Nanobody variants against an Enterobacterales integrase DNA-binding domain

A lysine on a helix near the target's N-terminus stands out at this site: the starting nanobody flanks it with aromatic rings and meets its charge with an aspartate. The target is an integrase DNA-binding domain-containing protein from Enterobacterales, and the sequence shown may be just one domain. Every structure and outcome here is a model's prediction, untested by experiment.

Target: METFKFTKAKLESLPPAERGQVEYGDTVVNGLRIRIGTSGVKSFCISRKRNGKFIRAILGRFPDLSIDNARAKALEVLG

Starting nanobody: DVQLQASGGGSVQAGGSLRLSCVASQNISSFPWMGWYRQVPGSQRERVALIFDDDIVYAGSVEGRFTISRDNAKNSIYLQMNNLKPEDSAVYYCRAYDGRSYWGQGTQVTVSS

Predicted complex (target, then binder):
């Protein structure tokens, strides 16, 4: 899975998917992801395998939900 | 409008190496993200590697084998491809994005077993 440190500049300029959706993971918070479709809409989500189970949830849209708040929410859920 | 020229493709045996180049017609410092994609006939184009300044994202299938780099002074990005496998055979395209996508012409990479 492709990862990079989320910053406002990178997420604002992230190219839309060519088709379907693509996801990128945050290097700061393991399990936090940004999902982007062909429209350019960006949604924070979590996905992490823990004790043989996946935890998956949608947290909110970038930039309405900030990177710091998305990280905080991800840590609460993935904790 | 931006013109992108990709080159460096060719035929190589499995385990070999190739280096792709993509030269832009204007200063690439104005593109936050640039990258390499590839397409096998009958399939959709897939992401191979993206670069934003010094931050790099690789597709899992190429991580550890491919290296993307960016040289703003030469208006170029590169893809060093090591330990090539037959499944890496594809037409490789470069992309620049500034709110619009600019695509280069493809360069063919063929890896024989």
């Amino acid at each position: 899975m492709e990862t990079f440190k989320f910053t406002k500049a990178k997420l604002e300029s992230l190219p839309p998917a060519e088709r379907g959706q693509v996801e990128y993971g945050d290097t700061v918070v393991n399990g936090l992801r940004i999902r982007i479709g062909t429209s350019g809409v960006k949604s924070f989500c979590i996905s992490r395998k823990r004790n043989g189970k996946f935890i998956r949830a949608i947290l909110g849209r970038f930039p309405d939900l900030s990177i710091d708040n998305a990280r905080a929410k991800a840590l609460e859920v993935l904790g | 409008d931006v013109q992108l020229q990709a080159s460096g493709g060719g035929s190589v045996q499995a385990g070999g190496s190739l280096r792709l180049s993509c030269v832009a017609s204007q200063n690439i410092s104005s593109f936050p993200w640039m990258g390499w994609y590839r397409q096998v006939p009958g399939s959709q184009r897939e992401r191979v590697a993206l670069i934003f300044d010094d931050d790099i994202v690789y597709a899992g299938s190429v991580e550890g084998r491919f290296t993307i780099s960016r040289d703003n002074a030469k208006n170029s990005i590169y893809l060093q491809m090591n330990n090539l496998k037959p499944e890496d055979s594809a037409v490789y395209y470069c992309r620049a994005y500034d709110g619009r996508s600019y695509w280069g012409q493809g360069t063919q990479v063929t890896v024989s077993s």

Residues are numbered sequentially along each chain, without an antibody numbering scheme. That lysine, target K10, shares its helix with A9 and S13. The site also takes in the target's N-terminal residues (E2 to F4), a proline-containing loop (L14 to R19) and a strand (V22 to Y24). All edits are in the binder, and each variant is built on the running best, initially the starting nanobody.

Variant 1. F52Y+I56T+S101H. In CDR2, F52 lies against target A9 and K10, and I56 grazes target T3; S101 in CDR3 has no lasting contact. The variant ranks better and becomes the running best. Y52 keeps the helix contacts, T56 sits clear of the target, and H101 reaches target P16. That new contact is a plausible source of the gain, though the edits are not separated here.

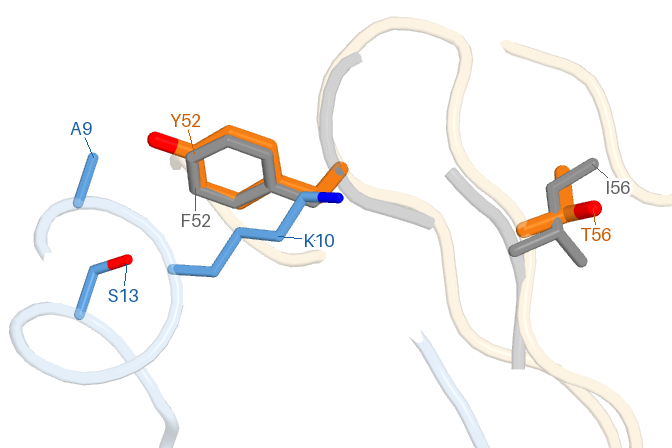
F52Y and I56T near target A9, K10 and S13, with old side chains in gray, new ones in orange and target residues in blue. The close-ups each come from a single predicted structure, whose polar contacts are dashed; the description keeps to bonds found in a majority of the models.

Variant 2. L50E replaces a CDR2 leucine that rests against target Y24. A weaker binder is expected, so L50 stays. The glutamate forms a hydrogen bond to Y24, but this probably does not repay the loss of nonpolar contact and the cost of partly burying a charge.

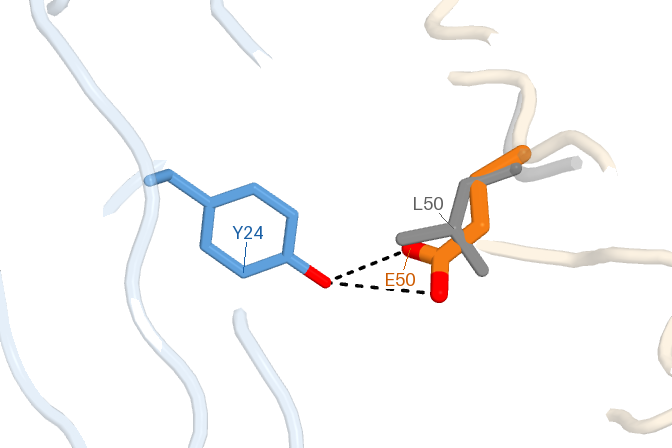
L50E beside target Y24.

Variant 3. Y52L changes the ring lying against target A9 and K10. The design ranks far worse, and Y52 is kept. The model no longer places the binder with confidence, so there are no new contacts to read. Phenylalanine and tyrosine both fit here, which suggests that the helix needs a broad, flat ring and that hydrophobicity alone is insufficient.

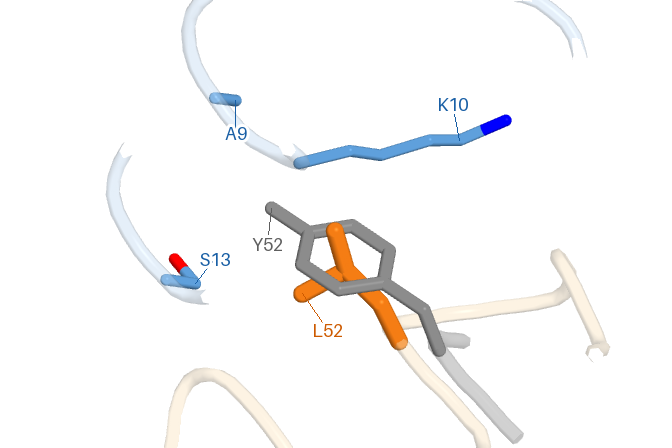
Y52L with target A9, K10 and S13.

Variant 4. Y58E alters a CDR2 tyrosine that only brushes target E2. The ranking is essentially unchanged, and the edit is not adopted. E58 hydrogen-bonds to target T3, and binder W103 gains a hydrogen bond to target E18. Such bonds may add little when they merely replace bonds to water.

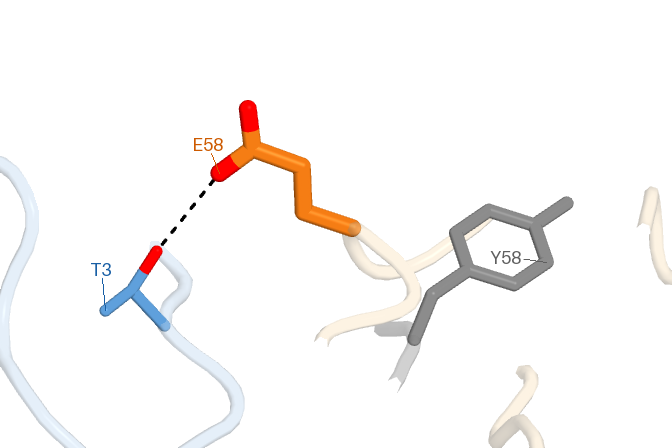
Y58E near target T3, with the old binder superposed on the new pose.

Variant 5. P32V+L50Y+Y52D. P32 in CDR1 touches target S13, L50 touches target Y24, and Y52 covers target A9 and K10. This combination ranks far worse and is dropped. No reliable binding pose emerges. Given variant 3, losing the ring at 52 could be enough, even with an acid offered to K10; the other edits cannot be judged individually.

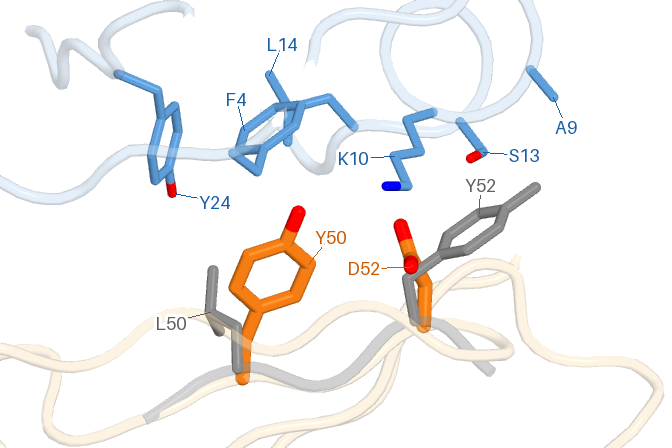
Y52D and L50Y superposed on the earlier design's pose, with target F4, A9, K10, S13, L14 and Y24.

Variant 6. R95I replaces a CDR3 arginine that, in the running best, hydrogen-bonds to the backbone of target P16. The result ranks worse, leaving R95 in place. I95 makes no steady contact, and binder L50 loses target Y24, although binder Y37 picks up target E18. The short, branched side chain probably cannot reach the proline loop.

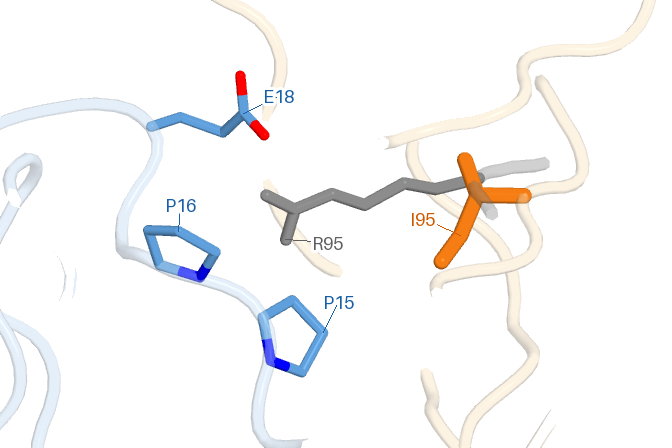
R95I facing target P15, P16 and E18.

Variant 7. Y58G removes the side chain from the residue that skims target E2. It ranks about level with the running best, which stands. G58 remains marginally in touch with E2. Since glutamate and glycine both pass without consequence, this side chain appears to contribute little.

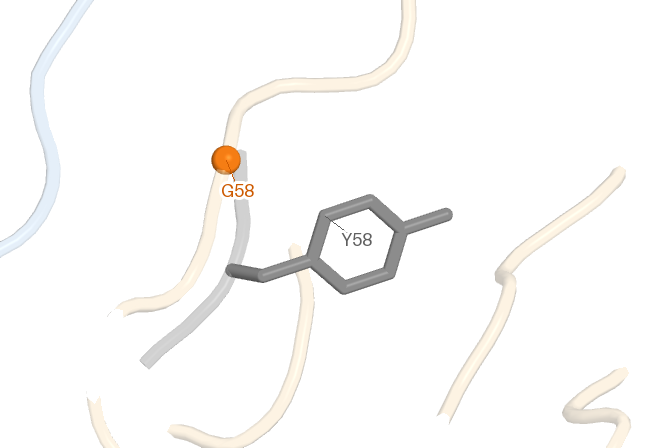
Y58G, with the old binder superposed on the new pose and no target residue near enough to draw.

Variant 8. D55S+A59P+Y97R. In CDR2, D55 forms a salt bridge with target K10 and A59 lightly touches target E2; Y97 in CDR3 lies against target P15 and P16. The variant is expected to be a much weaker binder, and none of its edits is retained. Its placement on the target is uncertain. Losing the salt bridge, constraining the backbone with proline or removing the ring could each contribute.

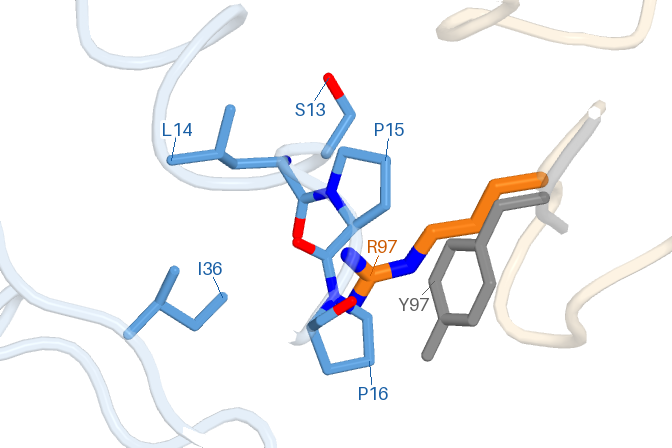
Y97R superposed on the earlier design's pose, with target S13, L14, P15, P16 and I36.

Variant 9. R95Y changes the arginine bonded to the backbone of target P16. This ranks better and takes over as the running best. Y95 gives up the hydrogen bond and settles against target P15. Aromatic rings often stack well with proline, and tyrosine likely has the reach that isoleucine lacks.

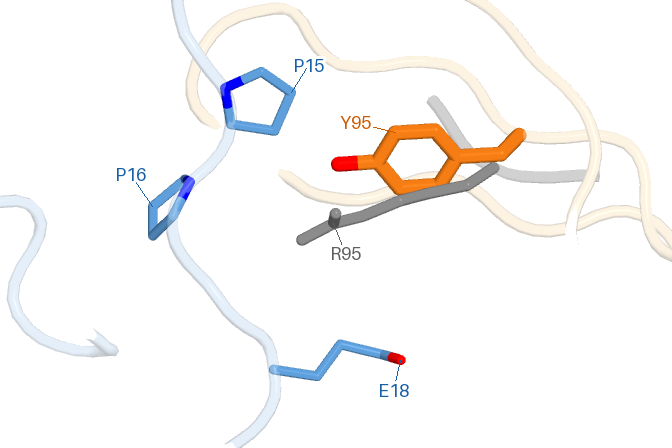
R95Y with target P15, P16 and E18.

Variant 10. D53G removes a CDR2 aspartate that has no persistent contact with the target. The ranking hardly moves, so the running best keeps D53. G53 is also out of contact, and binder Y97 loses its touch on target L14 at no evident cost.

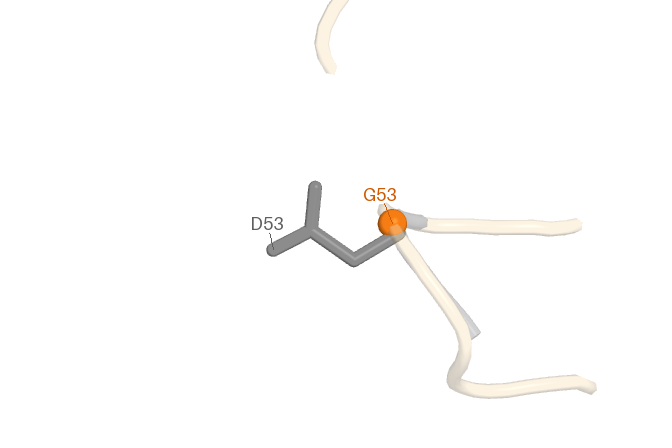
D53G, with no target residue close enough to be shown.

Variant 11. P32H+V57G+Y97I. P32 meets target S13, V57 in CDR2 nestles against target E2, F4 and Y24, and Y97 now spans target S13 to P16. The set ranks far worse and is discarded. The model finds no convincing pose. Glycine leaves little to cover F4 and isoleucine offers the prolines no ring, but the loss cannot be assigned to any one edit.

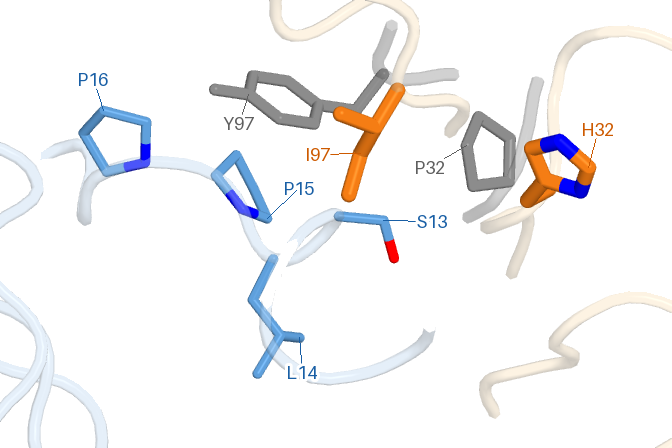
Y97I and P32H with target S13, L14, P15 and P16.

Variant 12. Y97R, on its own, replaces the ring lying along target S13 to P16. A much weaker binder is predicted, and Y97 remains. Again the complex cannot be modelled with confidence. A flexible, charged side chain seems a poor cover for this largely nonpolar stretch, and this edit alone could account for variant 8.

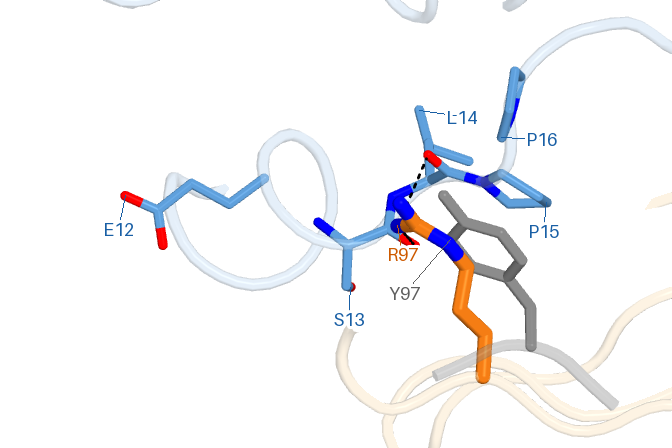
Y97R with target E12, S13, L14, P15 and P16.

Variant 13. D98K reverses the charge of a CDR3 residue that makes no regular contact with the target. The variant is expected to be a stronger binder and is the new running best. K98 also stays off the target, while binder Y97 loses target L14, so the contacts do not explain the gain. A longer-range attraction to acidic residues such as target E18 is one possibility.

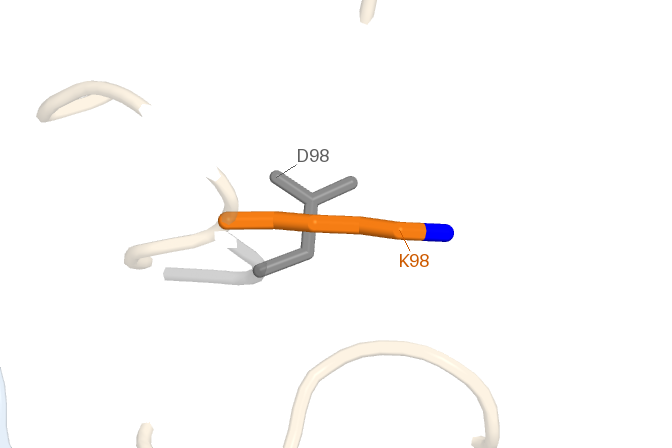
D98K, with no target residue within drawing range.

Variant 14. F31L+D53G+Y95K. F31 in CDR1 and D53 are both clear of the target, while Y95 rests on target P15. Together the edits rank better and are all carried forward. L31 and G53 make no steady contact, and K95 only grazes P15. Elsewhere, binder H101 hydrogen-bonds to the target's P16 backbone and touches E18, and framework R47 hydrogen-bonds to the target's E23 backbone. Binder W33, Q44 and R45 lose their contacts with target P15, R19 and E18, respectively. The gain may come from this resettling. D53G alone was neutral earlier, but no edit can be singled out as the cause.

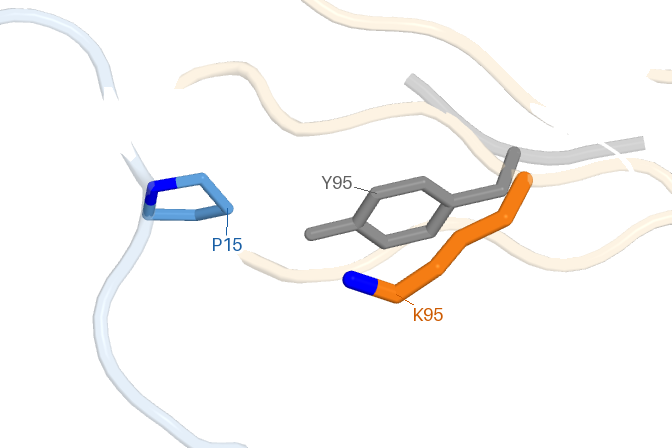
Y95K beside target P15.

Variant 15. Y52L+A59I+Y97D. Y52 covers target A9 and K10, A59 sits at the fringe of target E2, and Y97 covers target P15 and P16. The variant ranks far worse, and the running best is unchanged. There is no dependable pose to inspect. Y52L alone was already very costly, so this says little about the other edits.

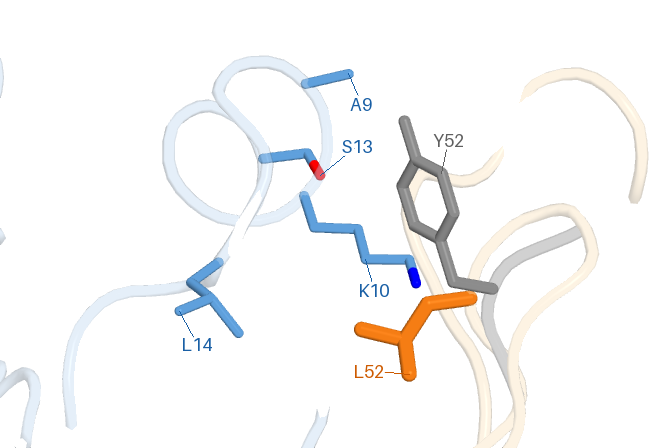
Y52L superposed on the earlier design's pose, with target A9, K10, S13 and L14.

Variant 16. H101S restores the original serine in place of the histidine that bonds to the target's P16 backbone and touches E18. It ranks far worse, so H101 is kept. S101 scarcely reaches E18. Binder W33 loses its hydrogen bond to target S13, and binder R47 loses its packing against target E2 and its bond to the E23 backbone. New contacts from binder W33 to target P15 and binder Q44 to target R19, plus a salt bridge from binder K95 to target E18, do not compensate. The histidine appears to steady the whole interface, which supports a role for it in variant 1.

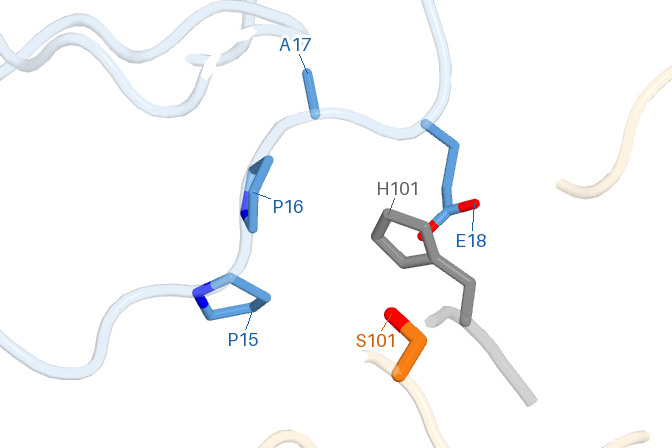
H101S with target P15, P16, A17 and E18.

Variant 17. Y97M replaces the ring over target P15 and P16. The expectation is a weaker binder, and Y97 stays. M97 touches target L14 and P15 but misses P16. The loss is milder than with arginine, suggesting that a nonpolar chain partly substitutes for the ring.

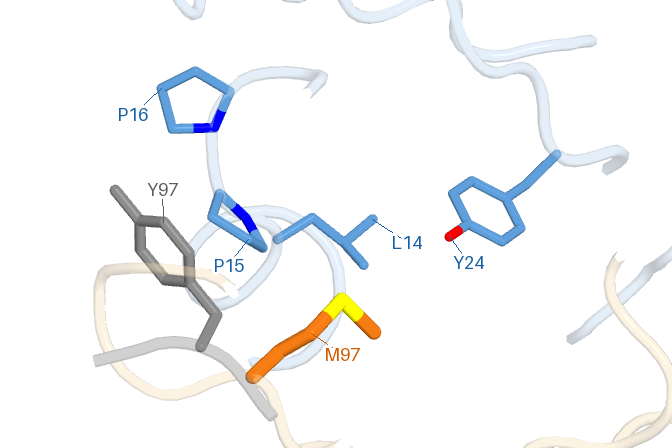
Y97M with target L14, P15, P16 and Y24.

The overall best is variant 14, which carries F31L+F52Y+D53G+I56T+R95K+D98K+S101H relative to the start. It ranks far better than the starting nanobody, and its predicted interface is confident.

Final nanobody: DVQLQASGGGSVQAGGSLRLSCVASQNISSLPWMGWYRQVPGSQRERVALIYGDDTVYAGSVEGRFTISRDNAKNSIYLQMNNLKPEDSAVYYCKAYKGRHYWGQGTQVTVSS

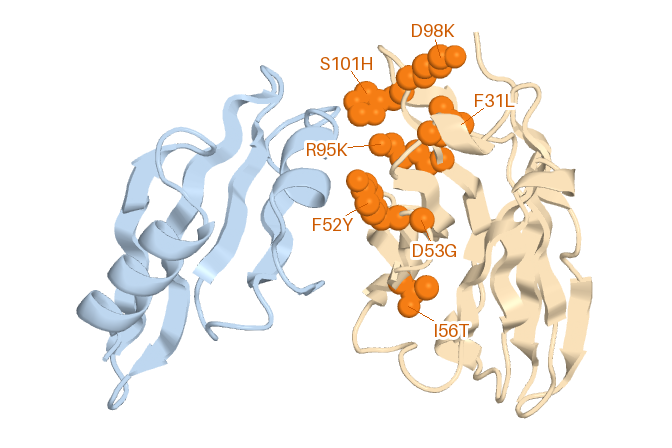
The whole final complex, with the target in pale blue, the binder in pale orange and side chains that differ from the start as orange spheres.

Against this target, the predictions favor an aromatic ring at binder position 52 for target A9 and K10, tyrosine at 97 for target P15 and P16, and histidine at 101 for the target's P16 backbone and E18. Leucine is preferred over glutamate at 50, against target Y24. Lysine is favored over aspartate at 98, and position 95 seems to suit a long side chain, whereas 53 and 58 tolerate change.

Other binder residues carry the modelled interface but are never edited alone. W33 lies among target F4, K10, S13 and L14, and P32 touches target S13. D55 pairs with target K10, R47 engages target E2, E23 and Y24, V57 covers target E2 and F4, and W103 meets target E18. The predictions argue for leaving these in place, and against removing the rings at 52 and 97, shrinking 101 to serine, putting isoleucine at 95, or trading nonpolar contact at 50 for a charged hydrogen bond.